Side-chain changes in a minibinder against an Aquimarina helix-turn-helix protein

A phenylalanine near the target's C-terminus stands out at this site, because both helices and both strands of the starting binder touch it. The target is a helix-turn-helix type 11 domain-containing protein from Aquimarina, possibly just one domain of it, and the binder has 68 residues.

Target sequence: MDCMIKHIKIIERMDQLIRLQATGAPEKFAKRLEISRTKLYRMIKLMRAFNAPIEYDIAIQSYVYTEAVGFSFGFYIRR

Starting binder: MSRIERAVRALFDRAEELDRQGRRRLDDPGRIPYDDGDIDLVIGYSERPIPGESRAALDEALARAEAQ

The two are predicted to dock like this:
Amino acid sequence: MDCMIKHIKIIERMDQLIRLQATGAPEKFAKRLEISRTKLYRMIKLMRAFNAPIEYDIAIQSYVYTEAVGFSFGFYIRR
Amino acid sequence: MSRIERAVRALFDRAEELDRQGRRRLDDPGRIPYDDGDIDLVIGYSERPIPGESRAALDEALARAEAQ
């Protein structure tokens, strides 16, 4: 149950690094986040489910956003 | 389970279901009602993200969930 809150915190950290184009290759990225590579791929899939336009750029060895987007996590007034 | 944990879980489940169906909307990030009033919880990416109503209230709700 509380692991879902932990997933959001991981997403926020991943978002910061991806936005900076500073993740490194998947193994390095996973080590930096202190998670397994398998969990990293699950987190990427989850972020894509939340509409994150993530691709891996081999030339710079970083995950990147392919469109200008922002991450929202918060309380919002309906309407 | 706390209100915030239930809401977050619901959004995760909905996002995974929409992804499985291939139905994603970049102009309307995932949202669900959080209380009986006018407040929704939002998690997601969009081209024009909307700032949250109150970050302090969100942080407090998350802290309460972690303490339980």
């Amino acid at each position: 149950m509380d692991c879902m809150i932990k997933h959001i915190k991981i997403i926020e950290r991943m978002d910061q690094l991806i936005r900076l184009q500073a993740t490194g290759a998947p193994e390095k990225f996973a080590k930096r986040l202190e998670i397994s590579r398998t969990k990293l791929y699950r987190m990427i899939k989850l972020m894509r489910a939340f509409n994150a336009p993530i691709e891996y750029d081999i030339a710079i060895q970083s995950y990147v956003y392919t469109e200008a987007v922002g991450f929202s996590f918060g309380f919002y007034i309906r309407r | 389970m706390s209100r915030i944990e239930r809401a977050v879980r619901a959004l995760f489940d909905r996002a995974e279901e929409l992804d499985r169906q291939g139905r994603r909307r970049l102009d309307d990030p995932g949202r669900i009602p959080y209380d009986d009033g006018d407040i929704d919880l939002v998690i997601g990416y969009s081209e024009r993200p909307i700032p949250g109503e109150s970050r302090a209230a969100l942080d407090e709700a998350l802290a309460r969930a972690e303490a339980q």

Nothing here was measured; every structure and outcome is a computer prediction. In each round a script mutates the working design, the best binder so far. Mutations always refer to the binder.

1. The mutation p.Tyr45Thr falls in the binder's second strand, where the tyrosine lies among target Met47, Phe50 and Phe71 and hydrogen-bonds to target Asp15 and Tyr65. Computed against the starting design, the outcome is negative for binding. No reliable pose emerges, probably because threonine is too short to fill this pocket, and the start remains the working design.

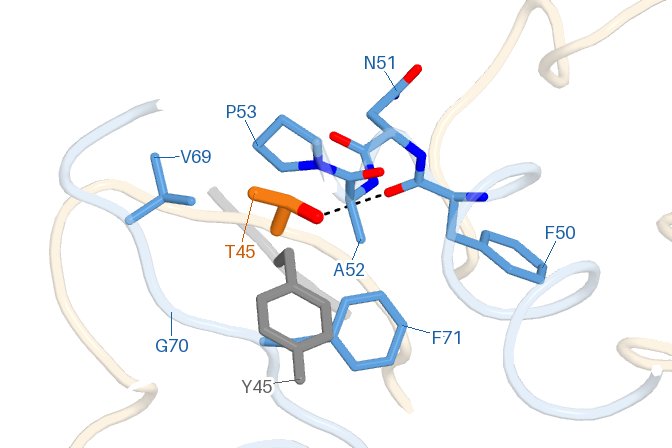
Binder p.Tyr45Thr near target Phe50, Asn51 and Phe71, with the old side chain gray, the new one orange and target residues blue. In every panel, a dashed line is a polar contact in that particular model; the text counts only contacts that most of the models share.

2. This round combines p.Gly30Ile, p.Tyr45Phe and p.Leu58Phe. Gly30, in the first strand, has no stable contact, Tyr45 occupies its pocket, and Leu58, in the second helix, touches target Phe73 and Phe75. The variant shows better predicted binding and becomes the working design. Ile30 reaches target Phe50, Phe45 loses the hydroxyl's hydrogen bonds but meets target Ile11, and Phe58 adds target Ile5. Greater hydrophobic burial may explain the gain, though no single mutation can claim it.

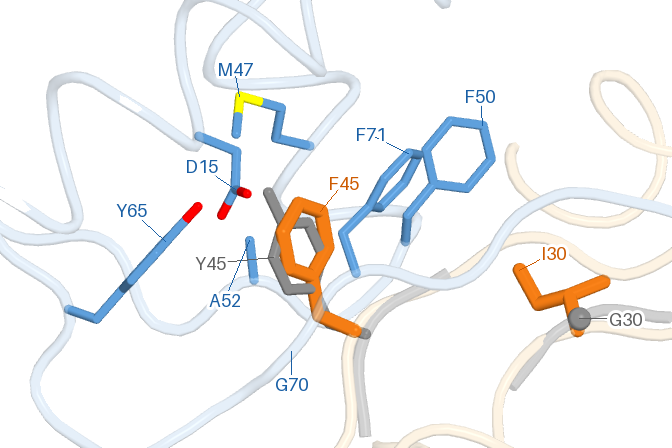
Binder p.Tyr45Phe and p.Gly30Ile with target Asp15, Phe50, Tyr65 and Phe71.

3. Next come p.Arg25Leu, p.Leu41Asp and p.Ser54Glu. Loop residues Arg25 and Ser54 make backbone hydrogen bonds to target Asn51 and Phe75, respectively, while Leu41, in the second strand, rests against target residues Phe73 to Phe75. Given these mutations, the binder is expected to bind far worse, so they are dropped. The model cannot place it confidently, and a charge against those aromatic rings is the likeliest culprit.

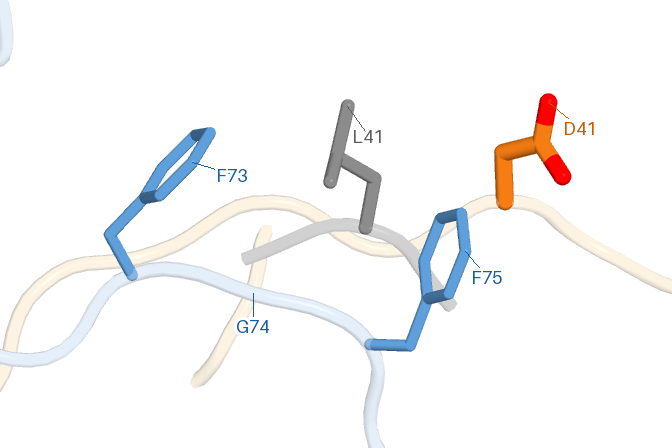
Binder p.Leu41Asp, laid onto the earlier pose, beside target Phe73, Gly74 and Phe75.

4. At the N-terminus, p.Met1Glu replaces a residue that only grazes the target's own Met1. The predicted binding verdict is steady, and the mutation is not kept. Glutamate finds no lasting partner, which suggests a peripheral position.

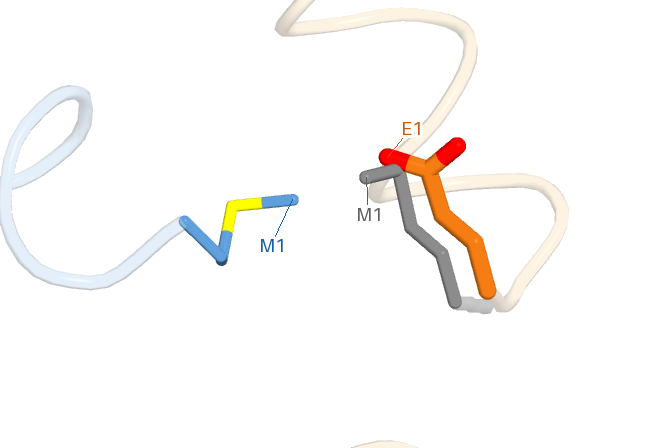
Binder p.Met1Glu beside target Met1.

5. Here p.Glu5Met, p.Gly44Met and p.Ala61Tyr arrive together. Helical residues Glu5 and Ala61 touch target Met1 and Phe75, respectively, and Gly44 pairs with the backbone of target Ser72. The variant probably binds about equally, by prediction, and is set aside. Met5 shifts to target Ile5 while the other two keep their partners, so the added bulk seems to buy little.

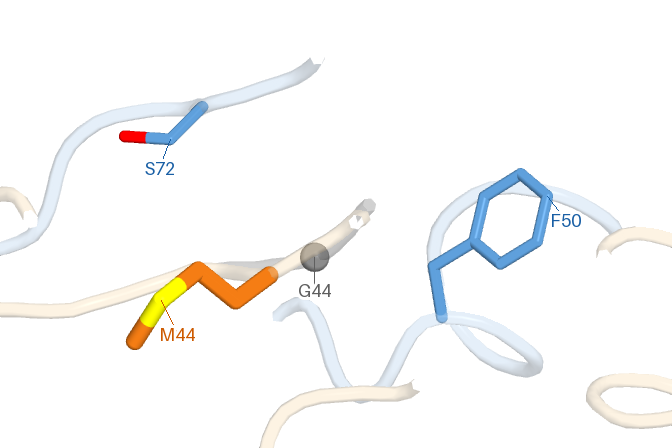
Binder p.Gly44Met with target Phe50 and Ser72.

6. In the loop before the second helix, p.Glu53Val changes a residue lying against target Tyr76. Compared with the working design, the computed effect on binding is positive, and valine is carried forward. It retains that contact and adds target Phe73 and Gly74, while binder Ile50 moves to target Ser72. A compact nonpolar side chain plausibly suits this aromatic strand better than a carboxylate.

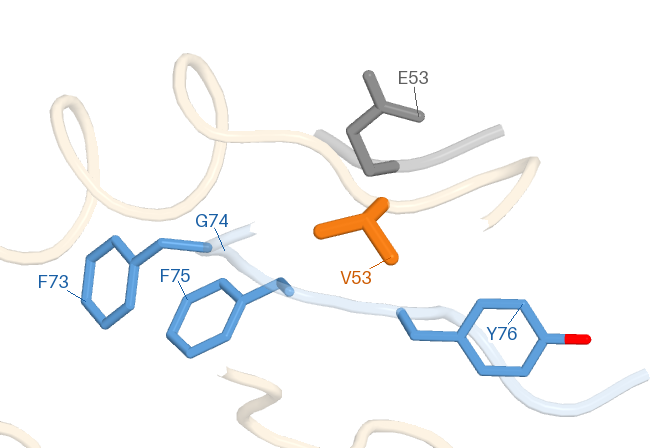
Binder p.Glu53Val along target Phe73, Gly74, Phe75 and Tyr76.

7. The mutations are p.Glu5Leu, p.Gly37Asp and p.Asp40Tyr. Glu5 now touches target Asp2, Gly37 brushes target Arg78, and Asp40 forms a salt bridge to that arginine and a backbone bond to target Tyr76. This variant shows better modelled binding, and all three stay. Leu5 meets target Met1, Asp37 has no stable partner, and Tyr40 keeps only the backbone bond. Removing an acid beside target Asp2 may help, but its share cannot be separated.

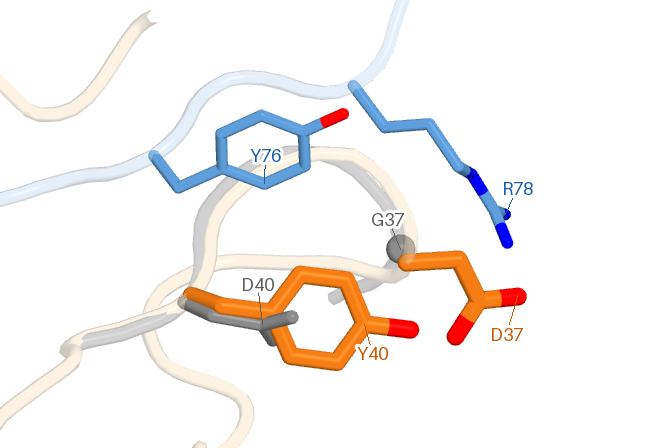
Binder p.Asp40Tyr and p.Gly37Asp with target Tyr76 and Arg78.

8. Now p.Phe12Ala joins p.Asp27His and p.Leu41Lys. From the first helix, Phe12 contacts target Met4, His7, Ile8 and Leu46. Asp27 has no regular partner, and Leu41 faces target Phe73 and Phe75. With these changes the binder is predicted to bind far worse, and none is retained. No dependable complex forms in the model. Losing the ring and putting a charge on a nonpolar surface could each be responsible.

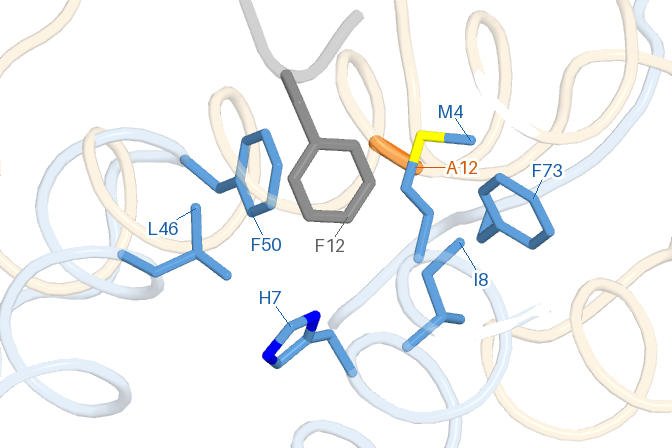
Binder p.Phe12Ala, laid onto the earlier pose, with target Met4, His7, Ile8 and Leu46.

9. This round brings p.Arg24Lys, p.Tyr34Leu and p.Phe45Val. Arg24 skims target Asn51, Tyr34 leans on target Phe75, and Phe45 fills its pocket. The computed verdict on binding is much worsened, and the working design stands. Lys24 and Leu34 hold no contacts, and Val45 reaches only target Asn51, Val69 and Phe71. An underfilled pocket would agree with the threonine result.

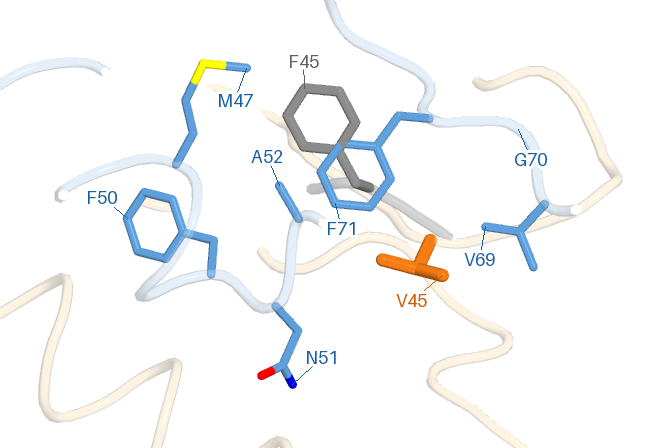
Binder p.Phe45Val with target Met47, Phe50, Val69 and Phe71.

10. In the first helix, p.Leu11Ala trims a side chain that touches target Phe73. The variant probably binds better, according to the model, and is adopted. Ala11 just grazes target Phe50, while binder Leu5 gains target Ile5 and binder Phe58 gains target Gly74. Other contacts disappear, however, so the contacts do not clearly explain the improvement.

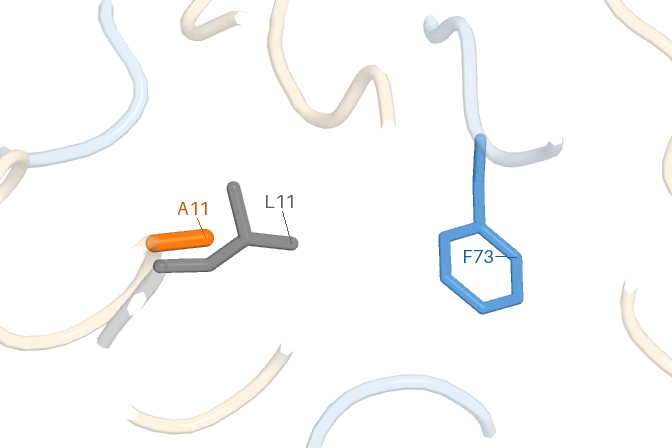
Binder p.Leu11Ala beside target Phe73.

11. The set is p.Asp38Ala, p.Ala57Ser and p.Phe58His. Asp38 forms a salt bridge with target Arg78, Ala57 touches target Phe75, and Phe58 covers target Ile5 and Phe73 to Phe75. Computed against the working design, the result is negative for binding, so the set is discarded. Ala38 keeps only its backbone bond, and Ser57 hydrogen-bonds to the backbone of target Phe75. His58 stays on target Phe73 and bonds to target Glu12, which loses its salt bridge with binder Arg55. The new hydrogen bonds apparently do not repay the lost packing and charge pairs.

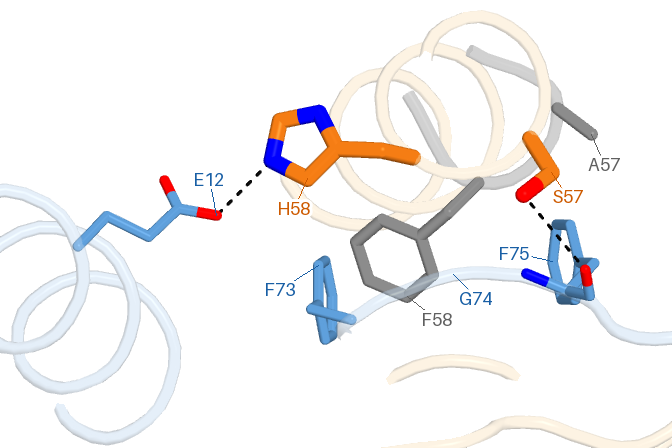
Binder p.Phe58His and p.Ala57Ser with target Glu12, Phe73 and Phe75, the old binder laid onto the new pose.

12. In the second strand, p.Ile43Met alters a residue seated against target Phe50, Phe71 and Phe73. The variant shows essentially unchanged predicted binding, and isoleucine stays. Methionine keeps those partners and adds target Ile8, suggesting that either hydrophobic shape fits.

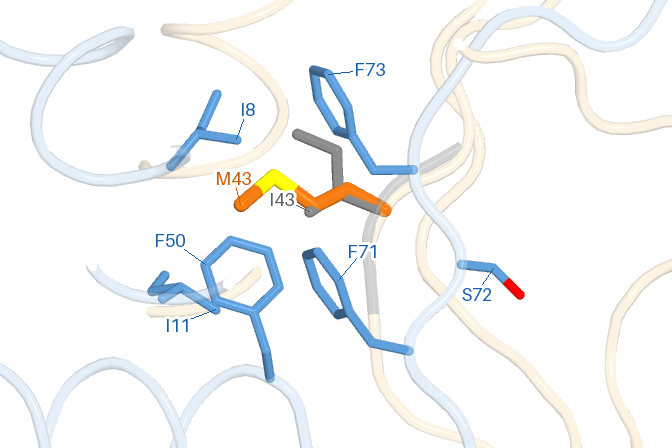
Binder p.Ile43Met among target Ile8, Phe50, Phe71 and Phe73.

13. Next are p.Val8Trp, p.Asp19Trp and p.Leu26Thr. In the first helix, Val8 touches target Met4 and Asp19 touches target Ala49, while loop residue Leu26 brushes target Asn51 and Glu67. So mutated, the binder is expected to bind far worse, and it is passed over. Trp8 adds target Ile8, Trp19 moves to target Arg48, and Thr26 makes a backbone hydrogen bond to target Asn51. Binder Ile4, Leu5 and Arg9 each lose a partner, hinting that the bulky rings displace the helix.

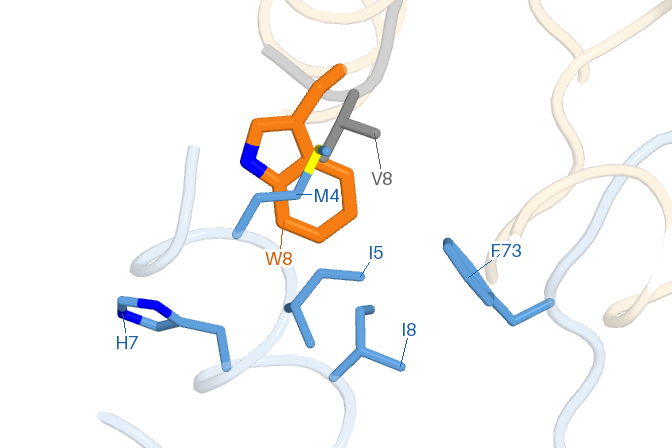
Binder p.Val8Trp with target Met4, Ile5 and Ile8.

14. Here p.Leu5Phe accompanies p.Arg25His and p.Phe58Tyr. Leu5 touches target Met1 and Ile5, Arg25 has its backbone bond to target Asn51, and Phe58 spans target Ile5 and the aromatic strand. The modelled binding verdict is worsened, and nothing is kept. Phe5 exchanges target Met1 for Asp2, His25 preserves the bond, and Tyr58 loses target Ile5 and Gly74. Its hydroxyl may sit poorly in this nonpolar patch, though that change is not isolated.

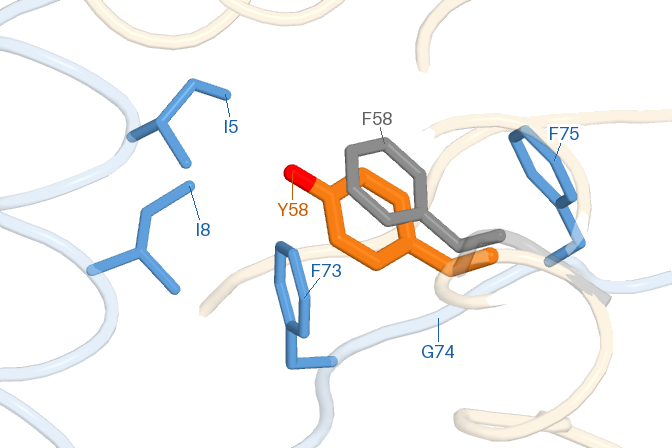
Binder p.Phe58Tyr with target Ile5, Phe73 and Phe75.

15. The single mutation p.Leu41Phe enlarges a strand residue that currently touches target Phe75. By prediction, the variant probably binds about equally, so leucine remains. The ring also reaches target Phe73. Taken with the aspartate and lysine variants, this suggests that being nonpolar matters more here than exact size.

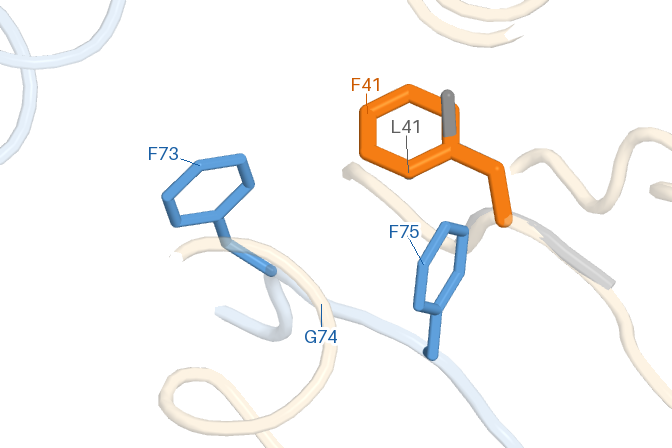
Binder p.Leu41Phe against target Phe73, Gly74 and Phe75.

16. In the second helix, p.Arg55Ile replaces an arginine that pairs with target Glu12 and lies against target Phe73. Relative to the working design, the computed outcome is strongly negative for binding, and arginine is retained. Ile55 instead contacts target Phe75 and Ile77, bonding to the backbone of the former, while binder Val53 loses target Phe73 and Gly74. The salt bridge probably helps hold this segment in register.

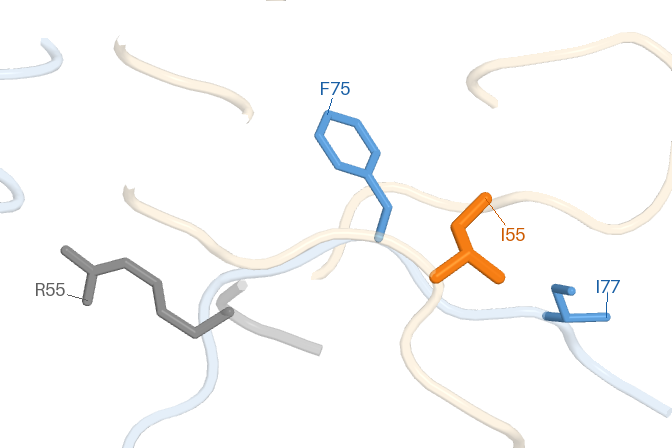
Binder p.Arg55Ile with target Phe75 and Ile77, the old binder laid onto the new pose.

17. This round groups p.Leu5Phe, p.Arg9Gln and p.Phe58Met. Leu5 and Phe58 share target Ile5 among their partners, and Arg9 touches target Met4. The variant shows much poorer predicted binding and is dropped. Gln9 keeps its contact and Met58 still covers the aromatic strand, but neither Phe5 nor Met58 reaches target Ile5. That loss may contribute, although it hardly explains so large a fall.

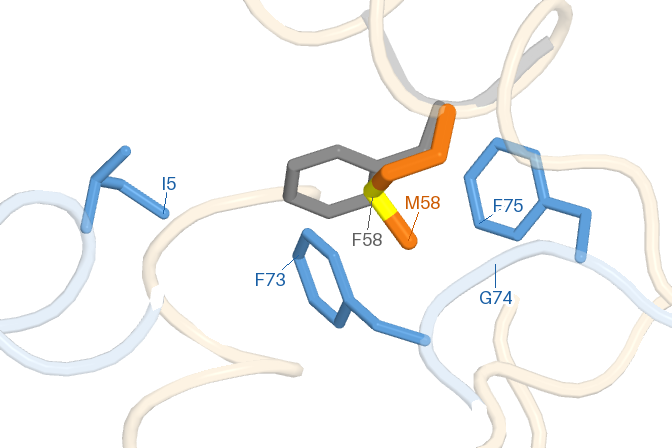
Binder p.Phe58Met with target Ile5, Phe73 and Phe75.

18. The loop mutation p.Arg24Leu changes a residue that now hydrogen-bonds to target Asn51. Given leucine, the binder is expected to bind much as before, and the working design is unchanged. Leucine rests against the same asparagine, so the hydrogen bond appears dispensable.

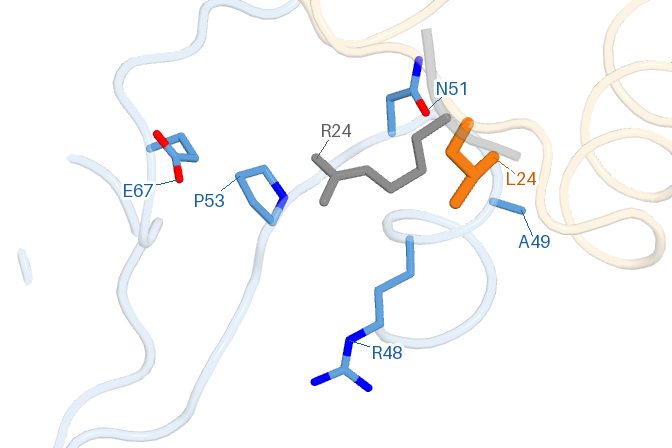
Binder p.Arg24Leu near target Arg48, Asn51 and Glu67.

19. The mutations are p.Phe12Val, p.Asp19Asn and p.Phe45Tyr. Phe12 sits among target Met4, His7, Ile8, Leu46 and Phe50, Asp19 touches target Ala49, and Phe45 occupies its pocket. The predicted verdict on binding is worsened, and the set is not adopted. Val12 retains only target Met4 and Phe50, Asn19 keeps its partner, and Tyr45 regains hydrogen bonds to target Asp15 and Tyr65. Shrinking position 12 is a plausible cause, consistent with round 8, but is not tested alone.

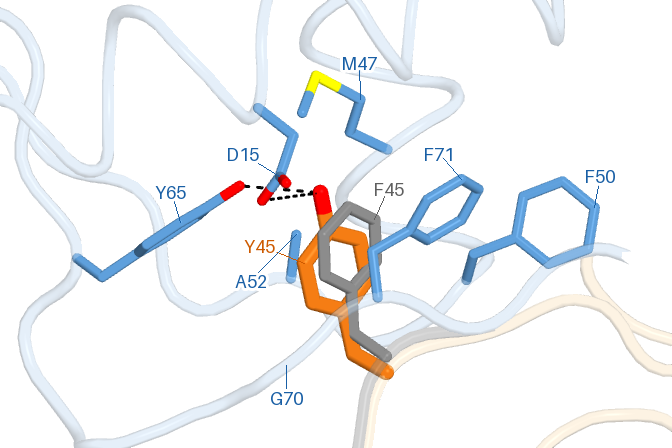
Binder p.Phe45Tyr with target Asp15, Phe50, Tyr65 and Phe71.

The best design overall comes from round 10 and is predicted to bind far better than the start, with a confidently modelled interface. It carries p.Glu5Leu, p.Leu11Ala, p.Gly30Ile, p.Gly37Asp, p.Asp40Tyr, p.Tyr45Phe, p.Glu53Val and p.Leu58Phe.

Final binder: MSRILRAVRAAFDRAEELDRQGRRRLDDPIRIPYDDDDIYLVIGFSERPIPGVSRAAFDEALARAEAQ

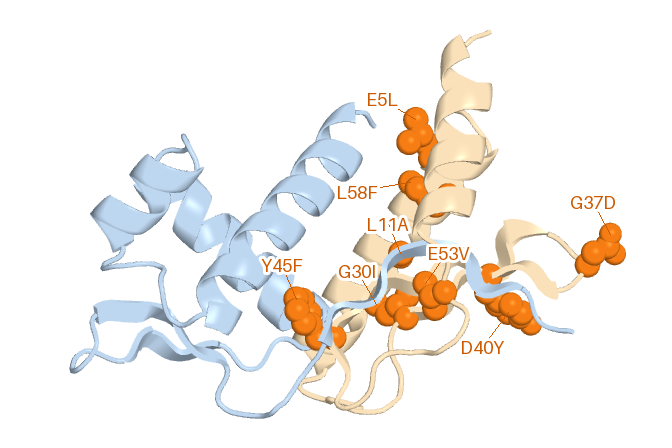
The whole final complex, with the target pale blue, the binder pale orange and side chains that differ from the start as orange spheres.

The predictions favor a binder whose second strand pairs with the target backbone from Gly70 to Arg78, flanked by hydrophobic side chains. They favor phenylalanine at binder position 45 for the pocket beside target Phe50, at 12 against the target's helices, and at 58 across target Ile5, Phe73 and Phe75. Binder positions 41 and 43 suit nonpolar residues of more than one shape. Single mutations support valine at 53, alanine at 11, and arginine at 55 opposite target Glu12. The things to avoid, inferred largely from combined mutations, are small residues at binder positions 12 and 45, charge at 41, polar rings at 58, and tryptophans at 8 and 19.